Sequence edits to a minibinder against a putative restriction endonuclease domain

The starting design was a 65-residue minibinder that laid a helix and a strand against its target, a putative restriction endonuclease domain-containing protein from Hyphomicrobiales. All structures and outcomes described here came from computational prediction, and none was measured.

Target sequence: MTFQGHEQHLDAAAFLAWREAAIGDARYELLDGGVHAMGAERAEHARVKNAALRELEQGIAAAGLPCEAFPDGMAVKVDDANVFEPDVTVRCGAPLPGDAVLIDDPLIVIEVASPSTQRIDVLVKLSRYFRNPSIQHYLIVVPAGRVVVHHRRVGDRIEAASHEAGVIHLDPPGLALDVARLYPTPAP

Starting binder sequence: MIIIKLTIYLSELEDLFYGPLRLNKELSKSGLRIKKVIYQFFVDEDGDEKIDVEIVIIPKDEPDN

Below, residues numbered above 100 belong to the target. On the binder's helix, Leu10 touched Ser127, Leu13 rested on Leu123, and Glu14 lay near the like-charged Asp121. Phe17 occupied a hydrophobic patch formed by Leu123, Ile140, Val142 and Val149. The binder's second strand paired with a target strand through backbone hydrogen bonds from Val37 to Ala160 and from Tyr39 to Ile158, while Phe41 leaned on Leu126, Ser127 and Ile158. Salt bridges joined Lys36 to Glu159, Glu49 to Arg128 and Arg131, and Glu54 to Arg157. Each mutant was compared with the parent sequence, meaning the best design up to that point.

The Val37Ile, Tyr39Glu, Glu54Tyr mutant was predicted to bind less avidly than the parent sequence. Ile37 kept its backbone bond and added side-chain contact with Ala160. Glu39 hydrogen-bonded to His151 but gave up the tyrosine's packing against His151 and Ile158, and Tyr54, on the third strand, lost the salt bridge to Arg157. Either loss could have outweighed the gains.

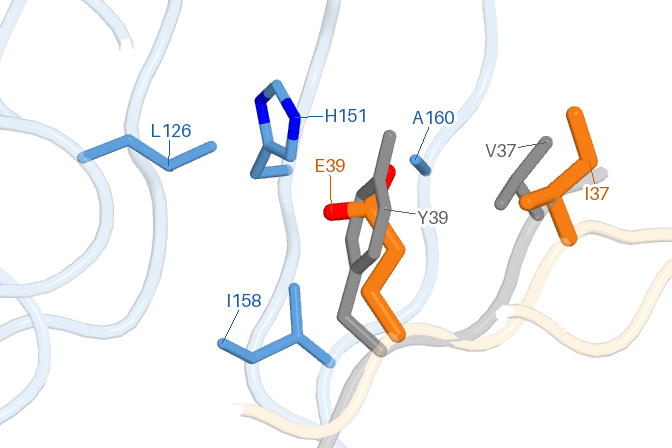
Tyr39Glu and Val37Ile near target Leu126, His151, Ile158 and Ala160, with old side chains gray, new ones orange and target residues blue. In every panel, a dashed line is a polar contact in that particular model; a bond that most other predictions lack is treated as absent in the text.

For Glu14Arg, Ser28Lys and Lys36Ile together, the computed result was tighter binding, and this mutant became the parent sequence. Arg14 turned the like-charge pairing with Asp121 into a salt bridge, a plausible source of the gain, while Lys28 only grazed Ser162 and Glu164. Ile36 gave up the salt bridge to Glu159 and took over the backbone bond to Ala160 from Val37. The binder shifted, and Phe17 left Leu123 for Ala160 and Ala161.

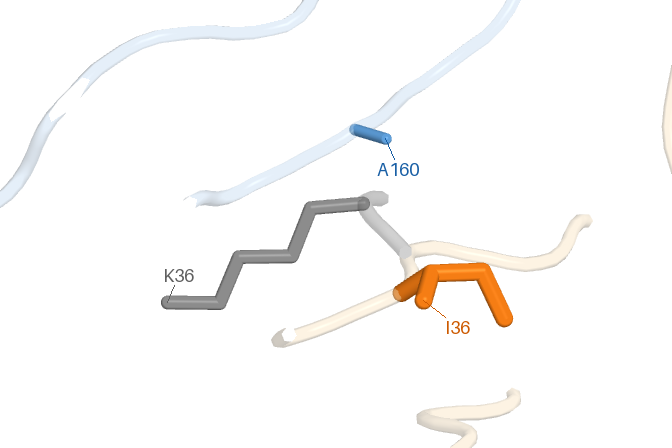
Lys36Ile beside target Ala160, with the old binder laid onto the new pose.

According to the model, Phe17Trp probably raised affinity, and it was carried forward. The tryptophan touched the same residues as the phenylalanine had in this pose: Val149, Ala160, Ala161 and Ser162. Its larger ring may have covered these small side chains more fully. Ile36 also gained packing against Ala160.

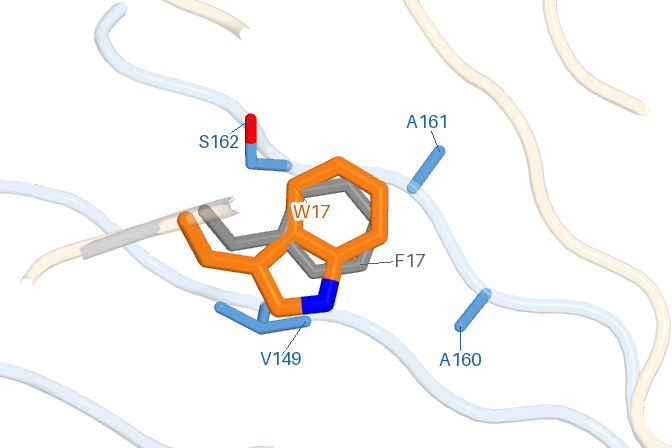
Phe17Trp with target Val149, Ala160, Ala161 and Ser162.

The Leu10Asn, Ile38His, Phe41Leu variant was likely to bind far less avidly than the parent sequence. It could not be placed on the target with confidence, so its contacts were unknown. In the parent, Leu10 had lain against Leu123, Ile38 against Ile158, and Phe41 against Leu126, Ser127 and Ile158. Making these side chains more polar or smaller presumably eroded the hydrophobic interface.

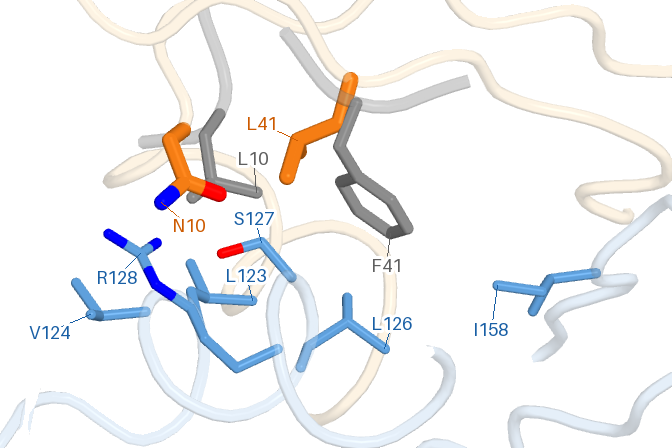
Phe41Leu and Leu10Asn, laid onto the earlier pose, near target Leu123, Leu126, Ser127 and Ile158.

The Trp17Phe, Ile36Arg, Ile38Thr mutant was expected to bind much less avidly than the parent sequence. The binder moved, returning Phe17 to the hydrophobic patch and the Ala160 backbone bond to Val37. Arg36 lay against Glu159 without a salt bridge, and Thr38 touched Arg157 instead of Ile158. Contacts from Leu10 to Leu123, Tyr18 to Val142 and Asn24 to Ser162 disappeared. The cost could not be assigned to one edit.

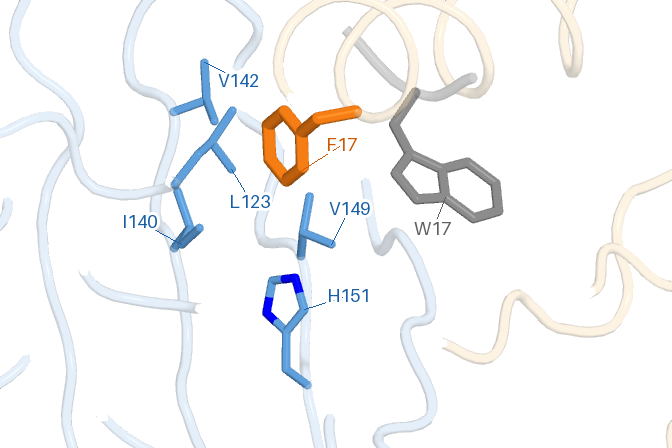
Trp17Phe among target Leu123, Ile140, Val142 and Val149, with the old binder laid onto the new pose.

Weaker binding was computed for Ile36Lys alone. The lysine restored the salt bridge to Glu159, but position 36 lost its backbone bond and packing with Ala160. As the pose changed, Trp17 moved from Ala160 and Ala161 toward Leu123, Ile140 and Val142. Isoleucine may therefore have helped hold the arrangement that suited tryptophan.

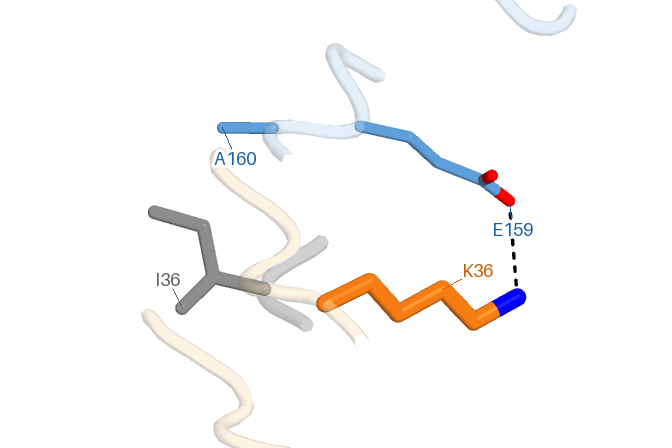
Ile36Lys with target Glu159 and Ala160.

In the model's view, Leu13Met probably lowered affinity sharply. Methionine still touched Leu123, but Leu10 lost that contact, and Trp17 again left Ala160 and Ala161 for Leu123. The longer, more flexible side chain may have seated the helix differently, although the contacts did not account for so large an effect.

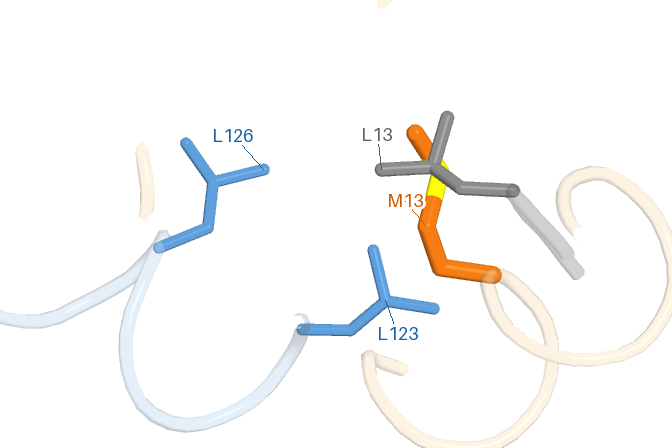
Leu13Met with target Leu123 and Leu126.

The Leu10Val, Arg14Glu, Ile36Trp variant was likely to bind far less avidly than the parent sequence. The shorter Val10 lost Leu123 and only brushed Ser127, and Glu14 again placed a negative charge beside Asp121. Trp36 rested on Glu159 instead of Ala160, while the shifted pose drew Trp17 away from Ala160, Ala161 and Ser162. Both charge repulsion and lost packing could have contributed.

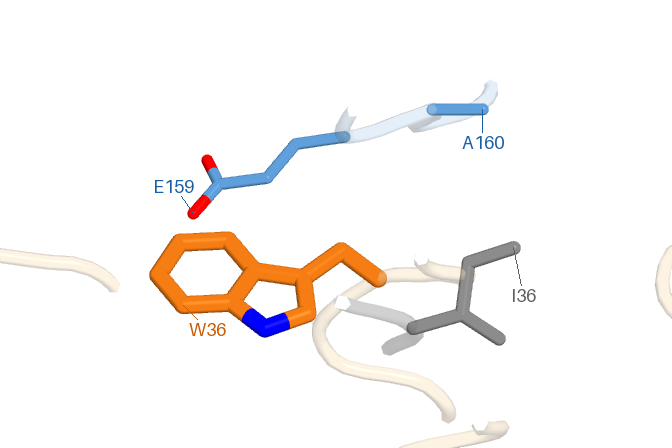
Ile36Trp near target Glu159 and Ala160, with the old binder laid onto the new pose.

The Asn24Trp, Lys35Ala, Ile36Arg mutant was predicted to bind much less avidly than the parent sequence. Trp24, on the helix, lost the asparagine's hydrogen bond to Ser162 and found no lasting partner. Ala35 could not keep the lysine's salt bridge to Glu159, though Arg36 formed one instead. That exchange apparently did not make up for a shifted pose in which Trp17 lost Ala160 and Ala161.

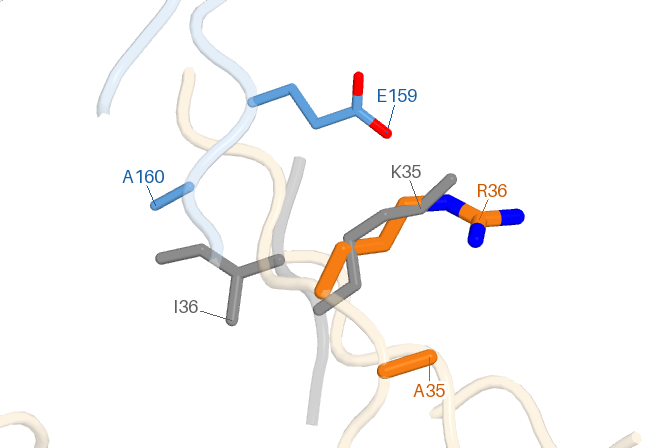
Ile36Arg and Lys35Ala with target Glu159 and Ala160.

For Trp17Phe, Pro20Thr and Ile36Lys together, the calculation gave tighter binding, and this mutant became the parent sequence. The pose shifted, with Phe17 settling on Leu123, Ile140, Val142 and Val149, Lys36 forming a salt bridge with Glu159, and Val37 bonding to the backbone of Ala160. Because Ile36Lys alone had been unfavorable, the other edits evidently mattered. Phenylalanine may have fitted this patch better than tryptophan. Neither residue at position 20 held a target contact, but removing proline may have steadied the helix by restoring a backbone hydrogen-bond donor. These explanations were not tested separately.

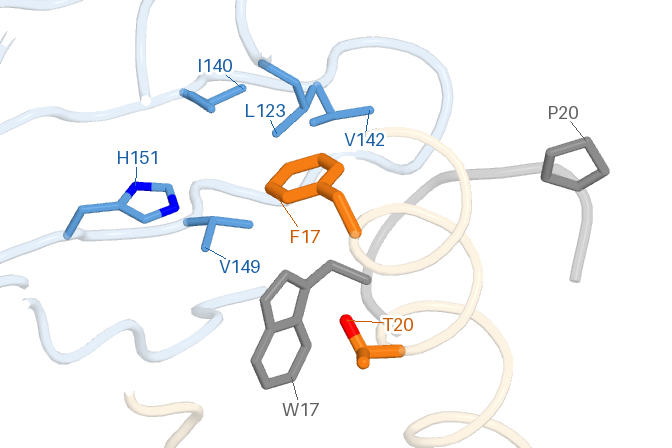
Trp17Phe and Pro20Thr, with target Leu123, Ile140, Val142 and Val149 drawn and the old binder laid onto the new pose.

Per the model, the combination of Lys25Pro, Tyr39Lys and Glu49Met probably reduced affinity. Pro25 removed a marginal contact with Glu164 and put a poor helix former in the helix. Lys39 kept the backbone bond to Ile158 but not the ring's packing against it. The neutral Met49 could not form salt bridges with Arg128 and Arg131. Any of these changes might have been costly.

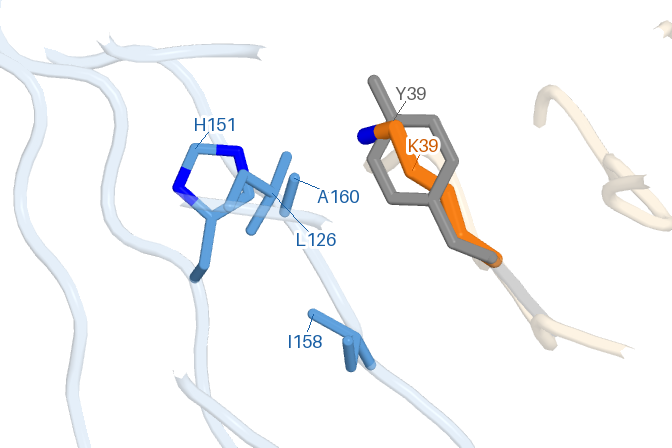
Tyr39Lys near target Leu126, His151, Ile158 and Ala160.

The Lys36His variant was likely to bind about as well as the parent sequence and was not adopted. Histidine stayed against Glu159 and replaced the salt bridge with a hydrogen bond, suggesting that a polar partner sufficed there. The binder's Glu49 also came near the target's like-charged Asp32.

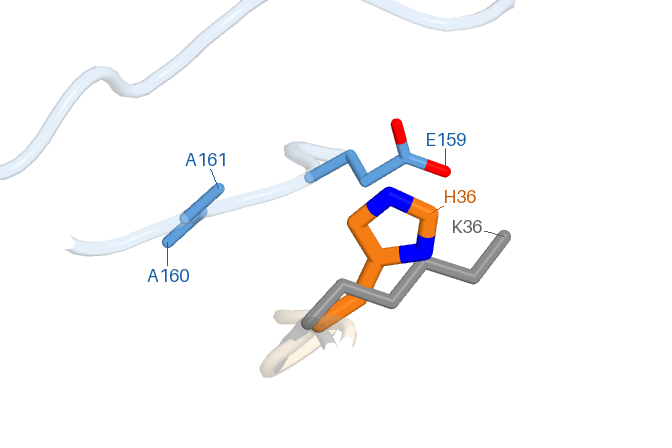
Lys36His with target Glu159, Ala160 and Ala161.

The Arg14Tyr, Ile38Thr, Tyr39Trp mutant was expected to bind far less avidly than the parent sequence. Tyr14 touched Leu123 but lost the salt bridge to Asp121, and the smaller Thr38 kept Arg157 but no longer reached Glu159. Trp39 preserved the tyrosine's contacts with Ile158, while Glu49 lost its salt bridge to Arg128. The missing charge pairs and thinner strand packing were plausible causes.

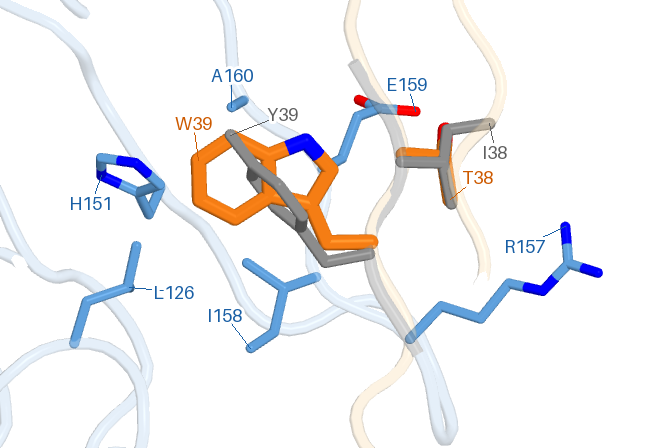
Tyr39Trp and Ile38Thr near target His151, Arg157, Ile158 and Glu159.

Essentially unaltered binding was computed for Lys28Arg, Gln40Asn and Glu62Asp together, and the parent sequence was retained. Arg28 lost the salt bridge that Lys28 had by then formed with Glu164. The shorter Asn40 gave up hydrogen bonds to Asp156 and Arg157, and loop position 62 made no stable contact before or after. The lost polar contacts may have mattered little, or been offset by new packing of Tyr39 against His151.

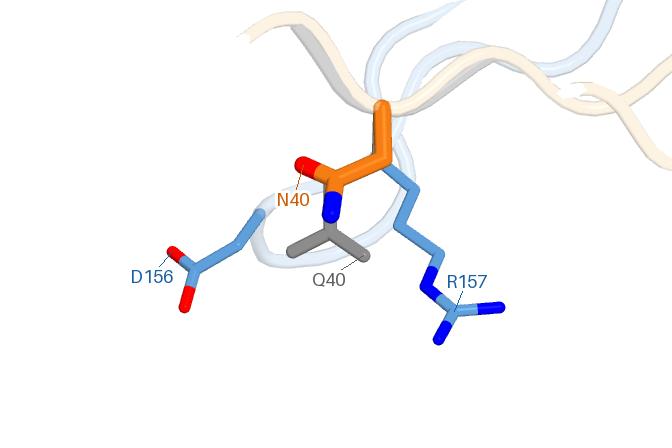
Gln40Asn with target Asp156 and Arg157.

By the model's estimate, the combination of Phe17Leu, Val37Phe and Ile38Leu probably lowered affinity. Leu17 reached only Leu123, abandoning Ile140, Val142 and Val149. Phe37 and Leu38 kept their predecessors' contacts, while the salt bridge from Lys28 to Glu164 was lost. An underfilled hydrophobic patch was the likeliest explanation, though no mutant isolated it.

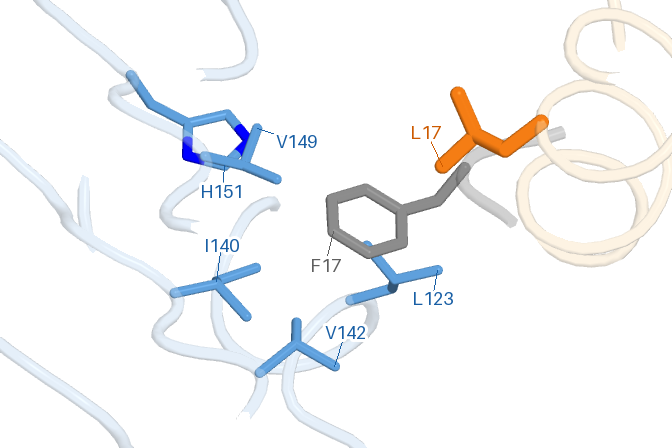
Phe17Leu with target Leu123, Ile140, Val142 and Val149.

The best design overall was the Trp17Phe, Pro20Thr, Ile36Lys mutant, which had a confidently modelled interface and was predicted to bind far better than the starting design. Because positions 17 and 36 had reverted, it differed from the start only by Glu14Arg, Pro20Thr and Ser28Lys.

Final binder sequence: MIIIKLTIYLSELRDLFYGTLRLNKELKKSGLRIKKVIYQFFVDEDGDEKIDVEIVIIPKDEPDN

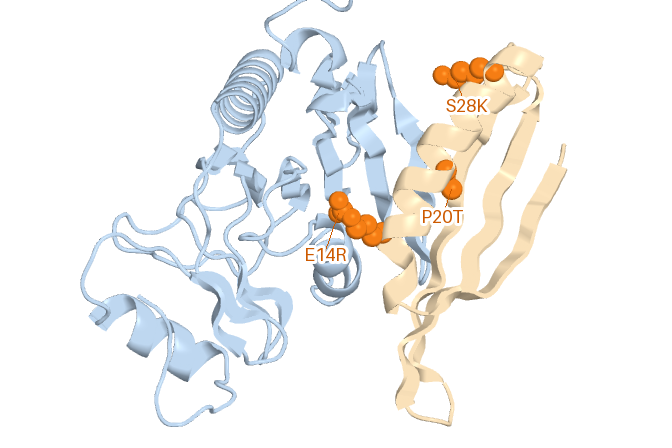
The final complex, with the target pale blue, the binder pale orange and side chains that differ from the start as orange spheres.

The predictions favored a binder that combined hydrophobic packing, strand pairing and complementary charge. On the helix, they favored leucines at 10 and 13 and an aromatic ring at 17, with phenylalanine covering Leu123, Ile140, Val142 and Val149. On the strand, they favored backbone bonds to Ile158 and Ala160, supported by Ile38, Tyr39 and Phe41. The preferred charges were Arg14 opposite Asp121 and Glu49 opposite Arg128 and Arg131. Position 36 depended on context: isoleucine was better than lysine alongside Trp17, whereas lysine or histidine served alongside Phe17 and Thr20. The clearest edit to avoid was Leu13Met. On evidence from combined edits only, the predictions also disfavored proline at helix positions 20 and 25, an acidic residue at 14, a charged residue at 39, and smaller or more polar side chains at 10, 38 and 41.